Student: What is the target, and where is the site?

Tutor: It is a HECT domain-containing protein from the icefish Champsocephalus, possibly just one domain of it. The site is mostly helical, with some adjoining loops. Every structure and outcome here is predicted from modelled complexes, not measured.

Student: Here is the target: MFPRLSATACSAKTALDHIEWPLELSSDDEGEYSMTVKSQVAEYLRQFIENASPTQLRQLVTFWVGWDVPMKGMQMHVVKGDFPRSSTCFLTLRLPGHHESYLDFAAQLEQCIATNETGFGLI

And here is the starting nanobody, our first parent sequence: QVQLQESGGGSVQAGGSLRLSCVASGSDFIILASDWYRQAPGKQRELVAGISSSGRTNYGDFVKGRFTISRDNAKNTVYLQMDSLKPEDTAVYYCAALLRDSDGNPVVYWGHGTQVTVSS

The two are predicted to dock like this:
Amino acid sequence: MFPRLSATACSAKTALDHIEWPLELSSDDEGEYSMTVKSQVAEYLRQFIENASPTQLRQLVTFWVGWDVPMKGMQMHVVKGDFPRSSTCFLTLRLPGHHESYLDFAAQLEQCIATNETGFGLI
Amino acid sequence: QVQLQESGGGSVQAGGSLRLSCVASGSDFIILASDWYRQAPGKQRELVAGISSSGRTNYGDFVKGRFTISRDNAKNTVYLQMDSLKPEDTAVYYCAALLRDSDGNPVVYWGHGTQVTVSS
């Protein structure tokens, strides 16, 4: 059984390529948010990923899926709530839709994913 | 040390214009994204305008086309052009900006604010 020797920092491109964006052309999902809000939050997340440091990107992926390597089928949803949350068993990131600017969104997400990493070392 | 400094505030008559500037210093990195906020006495701080990393802009509902946010990366500066000013626009205006720190991590910084006073 070989250890994983790839300490490859997750790239923004790699992470973005693994995300299943909300493609809501034919459906208005169960959420209370419009397609316009969902698209805005998706754009905010894309910008966050493109601007993230390698450390922040690993923190985001770990928060999202429980590991620091992107996985196929990473989903994002826009939901009511005060803070970002994840369901790592379902590879799902749930983001609030109430932010009025990218900077406000990015600050909250960074705080959320950094706090997740402060409790204990990653395995 | 990264610092943000607002300037361009002052007193004007209703209908007048001001241009606020927010200059980032102490960093070799450009502003990645920026917001302008305002706060009048006894009121909650509110978003005036924002500009994202992609250059997309957004504005608070009360702006109604009167203000324009822009940036000049060569000067590491974000601007808020404020036209058709009303007495209701009287507030302290704050710049917030996302920049990389010395370790390369994106961090939000805040300026100290600049007073805008609009007389009727």
């Amino acid at each position: 059984m070989f250890p994983r020797l790839s300490a490859t920092a997750c790239s923004a491109k790699t992470a973005l390529d693994h995300i299943e964006w909300p493609l809501e052309l034919s459906s208005d999902d169960e959420g209370e948010y419009s397609m316009t809000v969902k698209s805005q939050v998706a754009e905010y997340l894309r910008q966050f990923i493109e601007n993230a440091s390698p450390t922040q990107l690993r923190q985001l992926v770990t928060f999202w899926v429980g590991w620091d390597v992107p996985m196929k089928g990473m989903q994002m949803h826009v939901v009511k709530g005060d803070f970002p949350r994840s369901s790592t068993c379902f590879l799902t990131l749930r983001l609030p839709g109430h932010h009025e600017s990218y900077l406000d969104f990015a600050a909250q997400l960074e705080q959320c994913i950094a706090t997740n990493e402060t409790g204990f070392g990653l395995i | 040390q990264v610092q943000l400094q607002e300037s361009g505030g002052g007193s004007v008559q209703a209908g007048g214009s001001l241009r606020l500037s927010c200059v980032a210093s102490g960093s070799d990195f450009i502003i990645l994204a920026s917001d302008w906020y305002r706060q009048a006495p006894g009121k909650q701080r509110e978003l005036v305008a924002g500009i994202s990393s992609s250059g997309r802009t957004n504005y608070g509902d009360f702006v109604k086309g009167r203000f324009t946010i822009s940036r000049d990366n060569a000067k590491n500066t974000v601007y808020l052009q404020m036209d058709s000013l009303k007495p209701e626009d009287t507030a302290v205006y704050y710049c917030a900006a996302l920049l990389r720190d010395s370790d390369g991590n994106p961090v939000v910084y805040w300026g100290h604010g600049t007073q805008v006073t609009v007389s009727s």

Numbering runs sequentially along each chain, without an antibody scheme. What does Ala33→Leu + Ser53→Asn + Pro106→Asn do to the binder?

Tutor: Computed binding goes down sharply. In the parent, CDR1's Ala33 rests on target Tyr102, CDR2's Ser53 hydrogen-bonds to target Gln47 and Asn51, and CDR3's Pro106 touches target Gln56. Larger side chains may crowd the first two spots, but the mutant cannot be placed reliably, so its contacts are unknown.

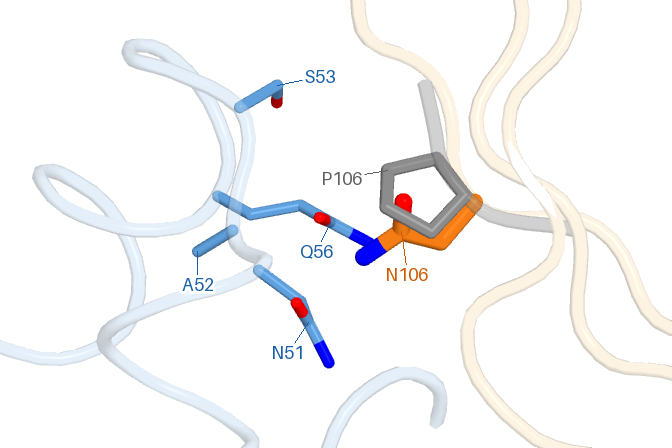
Pro106→Asn near target Asn51, Ala52, Ser53 and Gln56, with the old side chain gray, the new orange and the target blue. Only one of the repeated predictions is pictured each time, with dashes for its possible hydrogen bonds; the text follows the consensus of the predictions, so the two can differ.

Student: What about Asp35→Tyr + Ser53→Ala + Arg100→Glu?

Tutor: The modelled interaction gets much weaker, with no dependable pose. All three original side chains make hydrogen bonds: Asp35 to target Ser101, Ser53 to target Asn51, and Arg100 to that asparagine's backbone. Disturbing them together is a plausible cause.

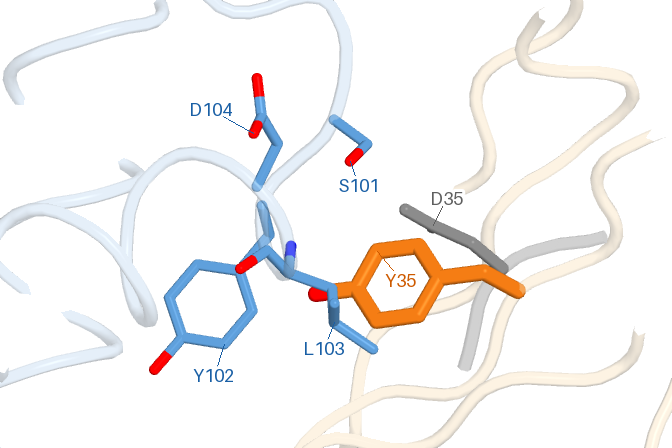
Asp35→Tyr beside target Ser101, Tyr102, Leu103 and Asp104.

Student: And Ala33→Thr + Ser54→Asn + Ala96→Leu?

Tutor: Computed binding drops steeply, and the placement is uncertain. Ala33 lies against target Tyr102, Ser54 grazes target Glu43 and Gln47, and Ala96 grazes target Leu103. Perhaps the alanine positions have little spare room.

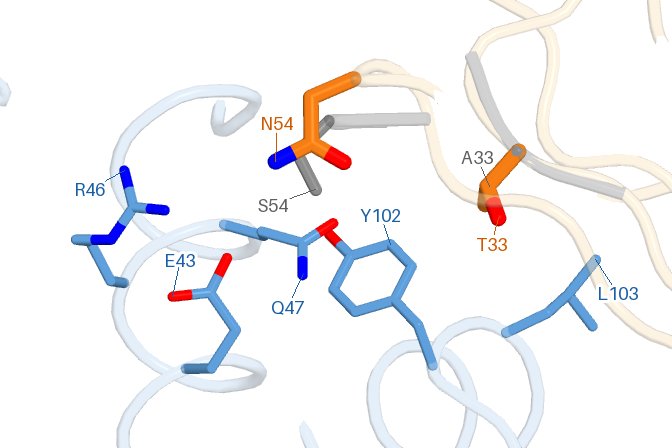
Ala33→Thr + Ser54→Asn with target Glu43, Gln47, Tyr102 and Leu103.

Student: How does Arg56→Phe + Asn58→Glu + Pro106→Met fare?

Tutor: The modelled interaction gets stronger, making this the parent sequence. Arg56 only brushed target Glu43, whereas Phe56 lies against Glu43 and Gln47, whose side-chain carbons can support a ring. Glu58 trades a hydrogen bond to target Glu100's backbone for bonds to Tyr44 and Tyr102's backbone, probably helped by its longer reach. Met106 meets target Glu110 instead of Gln56. The credit belongs to the set.

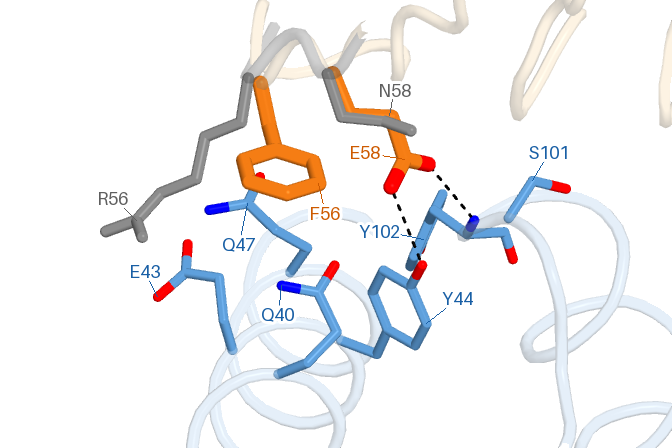
Asn58→Glu + Arg56→Phe among target Glu43, Tyr44, Gln47, Ser101 and Tyr102.

Student: What happens with Ser34→Gly + Ser52→Lys + Met106→Gln?

Tutor: Computed binding goes far down, leaving no trustworthy pose. Ser52 hydrogen-bonds to target Gln47 and touches Tyr102, a space lysine may overfill. The mutant also replaces Ser34, which skims target Leu103, and makes the side chain facing target Glu110 more polar.

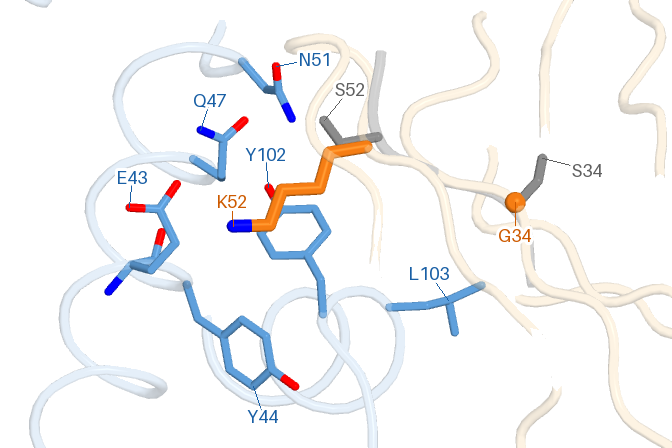
Ser52→Lys + Ser34→Gly near target Gln47, Tyr102 and Leu103.

Student: And Ser54→Phe + Val107→Lys + Val108→Pro?

Tutor: Computed binding goes up, and this becomes the parent sequence. Ser54's hydrogen bonds to target Gln47 and Asn51 give way to a ring spread across Gln47, Glu50 and Asn51; the broader contact may repay their loss. Pro108 sits on target Ala107, where valine touched Leu103. Lys107 just reaches target Glu110, while Val107 had no lasting contact.

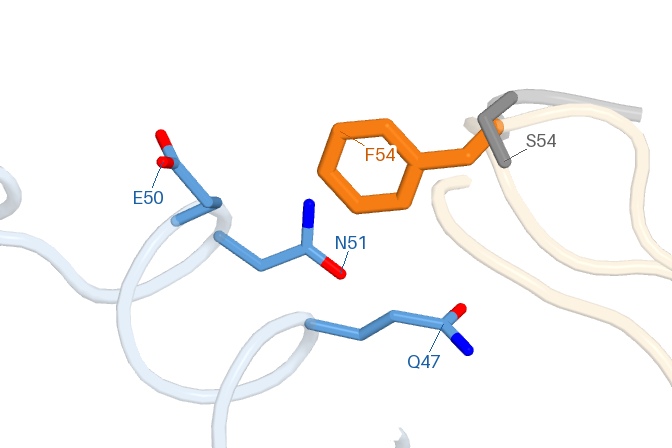
Ser54→Phe beside target Gln47, Glu50 and Asn51.

Student: What of Ser34→Lys + Phe54→Trp + Gly104→Lys?

Tutor: The modelled interaction gets weaker. Trp54 keeps target Gln47 but leaves Glu50 and Asn51 for Tyr102. Lys104 gains a backbone hydrogen bond to target Ser53, and Lys34, like serine, only skims target Leu103. Binder Ser52 and Met106 lose hydrogen bonds, so the extra bulk may unsettle the fit.

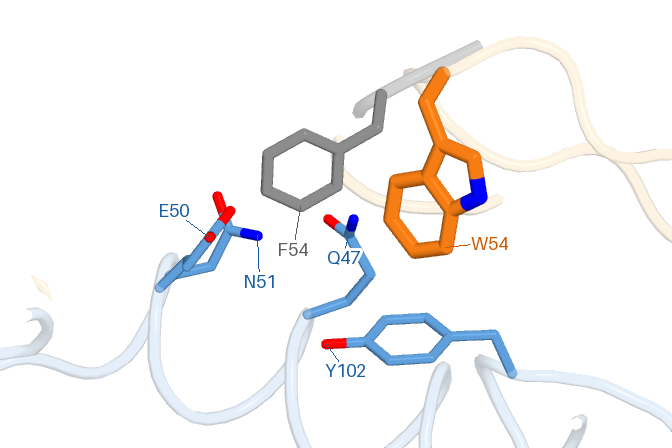
Phe54→Trp with target Gln47, Glu50, Asn51 and Tyr102.

Student: How about Arg100→His + Lys107→His + Pro108→Trp?

Tutor: Computed binding falls heavily, and no reliable pose emerges. Histidine may be too short for Arg100's bond to target Asn51's backbone, and tryptophan too large for Pro108's place on target Ala107. Lys107 has only its faint touch on target Glu110 to lose.

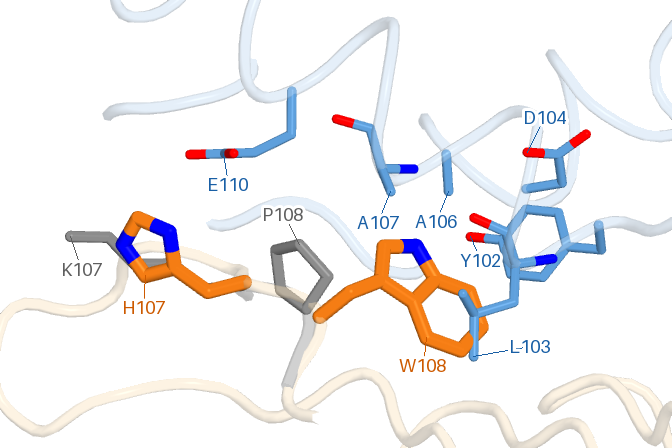
Pro108→Trp + Lys107→His near target Leu103, Ala107 and Glu110.

Student: And Leu32→Ile + Phe56→Trp + Leu98→Phe?

Tutor: These leave the modelled interaction far weaker and the pose unresolved. Leu32 contacts target Asn51, Phe56 covers target Glu43 and Gln47, and Leu98 meets target Tyr102 and Leu103. All stay hydrophobic, which suggests that shape matters too.

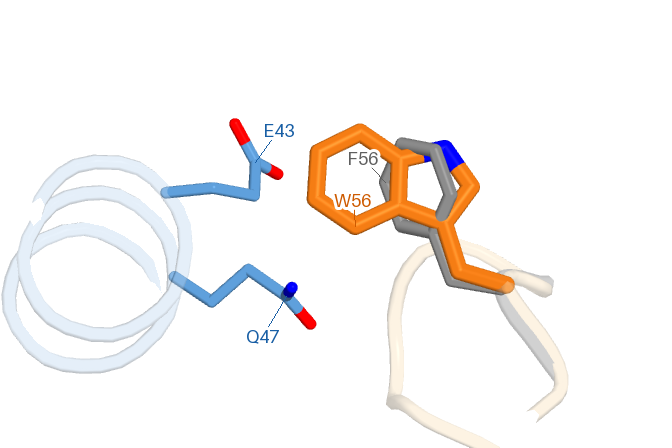
Phe56→Trp beside target Glu43 and Gln47.

Student: What does Glu58→Tyr + Ala96→Tyr + Met106→Thr + Pro108→Tyr do?

Tutor: Computed binding plunges, without a credible pose. Tyrosines may crowd the places where Glu58 bonds to target Tyr44, Ala96 meets target Leu103, and Pro108 meets target Ala107. In this parent, Met106 lies across target Phe48, Asn51 and Ala52, a patch threonine would struggle to span.

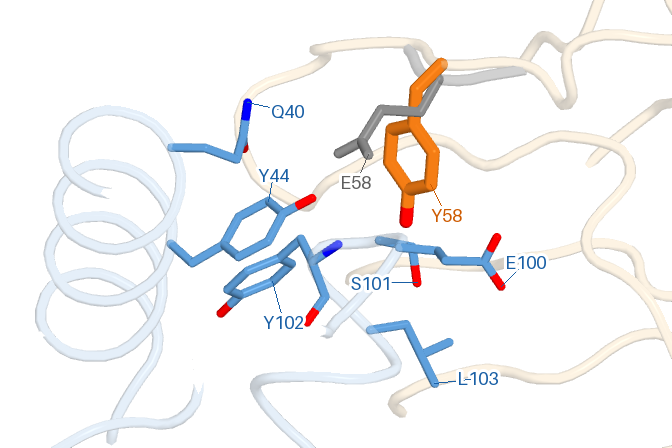
Glu58→Tyr near target Tyr44, Glu100, Ser101 and Tyr102.

Student: And Asp28→Ile + Ile30→Thr + Ser52→Thr + Thr57→Ile?

Tutor: The modelled interaction gets stronger, so this is now the parent sequence. Thr52 gives up serine's hydrogen bond to target Gln47 and nestles against Tyr102, perhaps through its added methyl group. Binder Phe54 also gains target Tyr102, and Phe56 gains Tyr44. The other mutated positions make no lasting contact before or after, so their contribution is unclear.

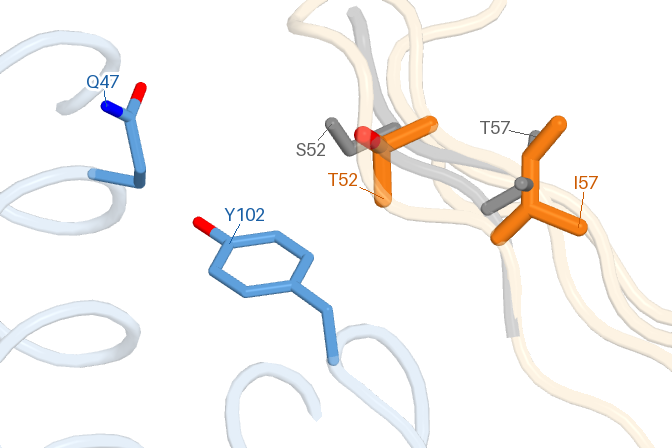
Ser52→Thr + Thr57→Ile with target Gln47 and Tyr102.

Student: What about Leu32→Pro + Ser34→Asp + Gly104→Asn?

Tutor: Computed binding goes down. Positions 32 and 104 lose light touches on target Asn51 and Ser53 respectively, while Asp34 still skims target Leu103. Binder Arg100 and Asn105 lose their hydrogen bonds, possibly because replacing flexible glycine reshapes CDR3.

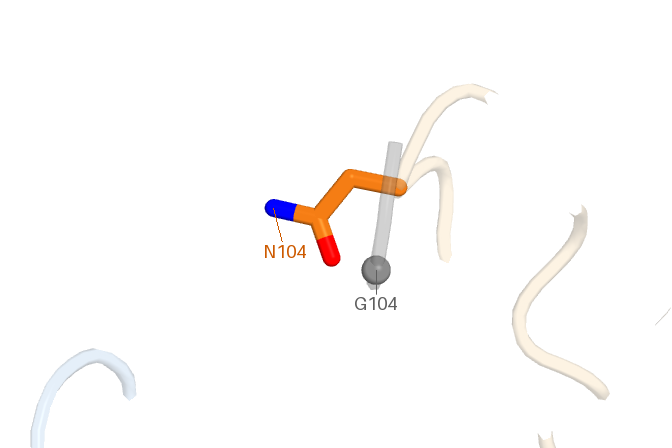
Gly104→Asn, with no target residue near enough to draw.

Student: And Leu98→Asp + Gly104→Leu + Asn105→Tyr + Pro108→Arg?

Tutor: Here the modelled interaction becomes much weaker, with no convincing placement. Charges replace nonpolar side chains facing target Leu103 and Ala107, likely a poor match. The mutant also replaces Gly104 and Asn105, which respectively brush and hydrogen-bond to target Ser53.

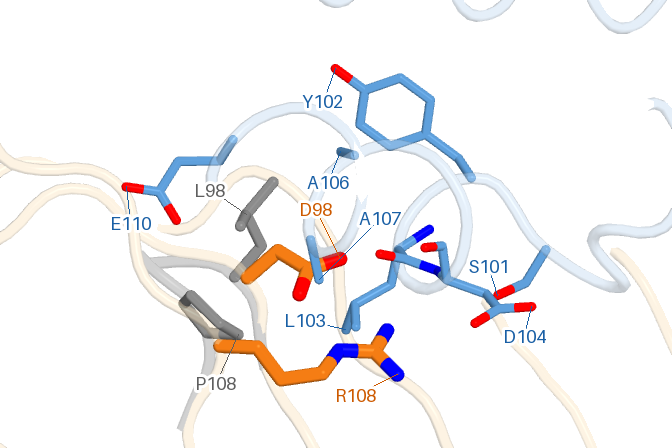
Leu98→Asp + Pro108→Arg near target Tyr102, Leu103 and Ala107.

Student: How does Phe54→Tyr + Glu58→Thr + Asn105→Ile do?

Tutor: Computed binding stays about level, and the parent stands. Tyr54 keeps target Gln47 but loses Tyr102. The hydrogen bonds from Glu58 to target Tyr44 and from Asn105 to target Ser53 disappear, so neither seems essential. New contacts from binder Ala96 and Leu98 to target Leu103 and Tyr102 may compensate.

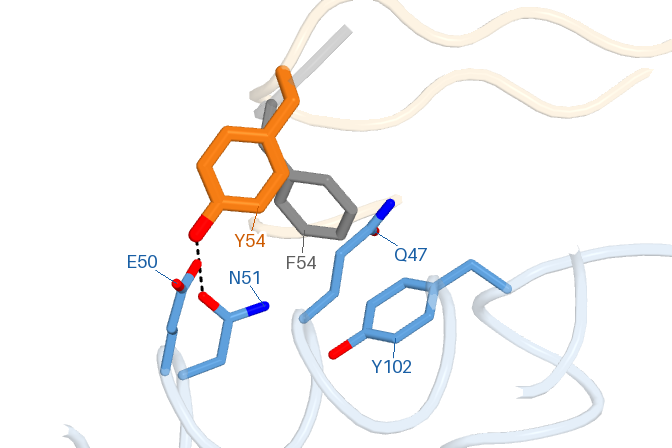
Phe54→Tyr with target Gln47, Glu50, Asn51 and Tyr102.

Student: And Phe54→Thr + Asn105→Arg + Pro108→Phe?

Tutor: The modelled interaction gets weaker. Arg105 swaps the hydrogen bond to target Ser53 for one to Gln59 and a salt bridge with Glu110, and Phe108 adds target Leu103 to Ala107. However, Thr54 merely grazes target Gln47 and leaves Tyr102. Losing the ring may outweigh those gains.

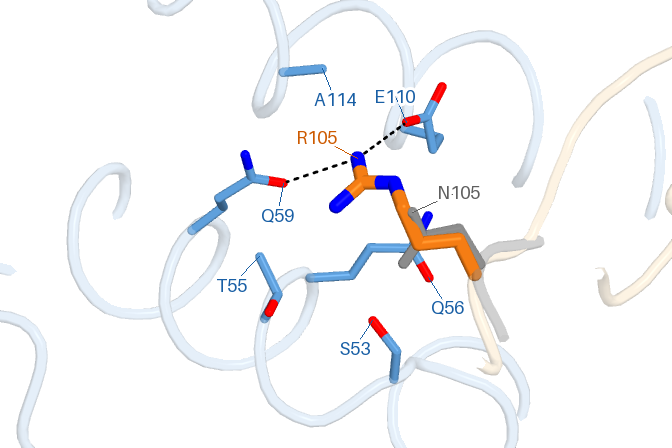
Asn105→Arg near target Ser53, Gln56, Gln59 and Glu110.

Student: Which design is best overall?

Tutor: The parent established by Asp28→Ile + Ile30→Thr + Ser52→Thr + Thr57→Ile. It also carries Phe54, Phe56, Glu58, Met106, Lys107 and Pro108, has a confidently modelled interface, and is predicted to bind far better than the start: QVQLQESGGGSVQAGGSLRLSCVASGSIFTILASDWYRQAPGKQRELVAGITSFGFIEYGDFVKGRFTISRDNAKNTVYLQMDSLKPEDTAVYYCAALLRDSDGNMKPYWGHGTQVTVSS

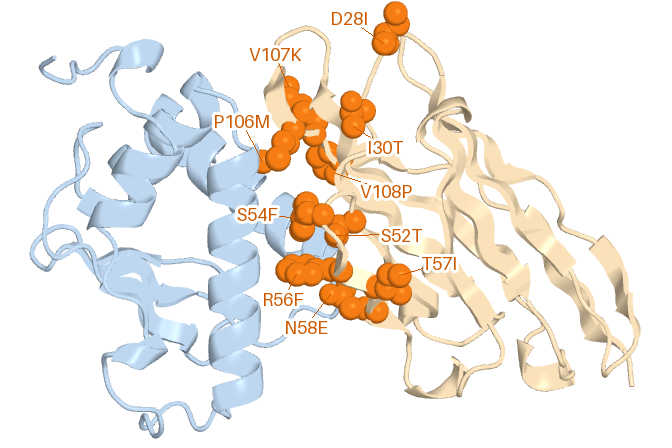
The final complex, with the target pale blue, the binder pale orange and side chains differing from the start as orange spheres.

Student: So what does this target want from a binder?

Tutor: The predictions favor aromatic rings at binder positions 54 and 56, covering target Gln47, Tyr44 and Tyr102. They favor small Ala33 and Thr52 against target Tyr102, and nonpolar Leu98, Met106 and Pro108 against target Leu103, Phe48 and Ala107 respectively. Binder Asp35 and Arg100 supply hydrogen bonds to target Ser101 and Asn51's backbone, while those from Glu58 and Asn105 look replaceable.

They disfavor tryptophan at binder positions 54 or 56, bulk at 33, 52 or 96, charge at 98 or 108, and replacing Gly104. Since mutations always come in groups, each single-position preference remains an inference.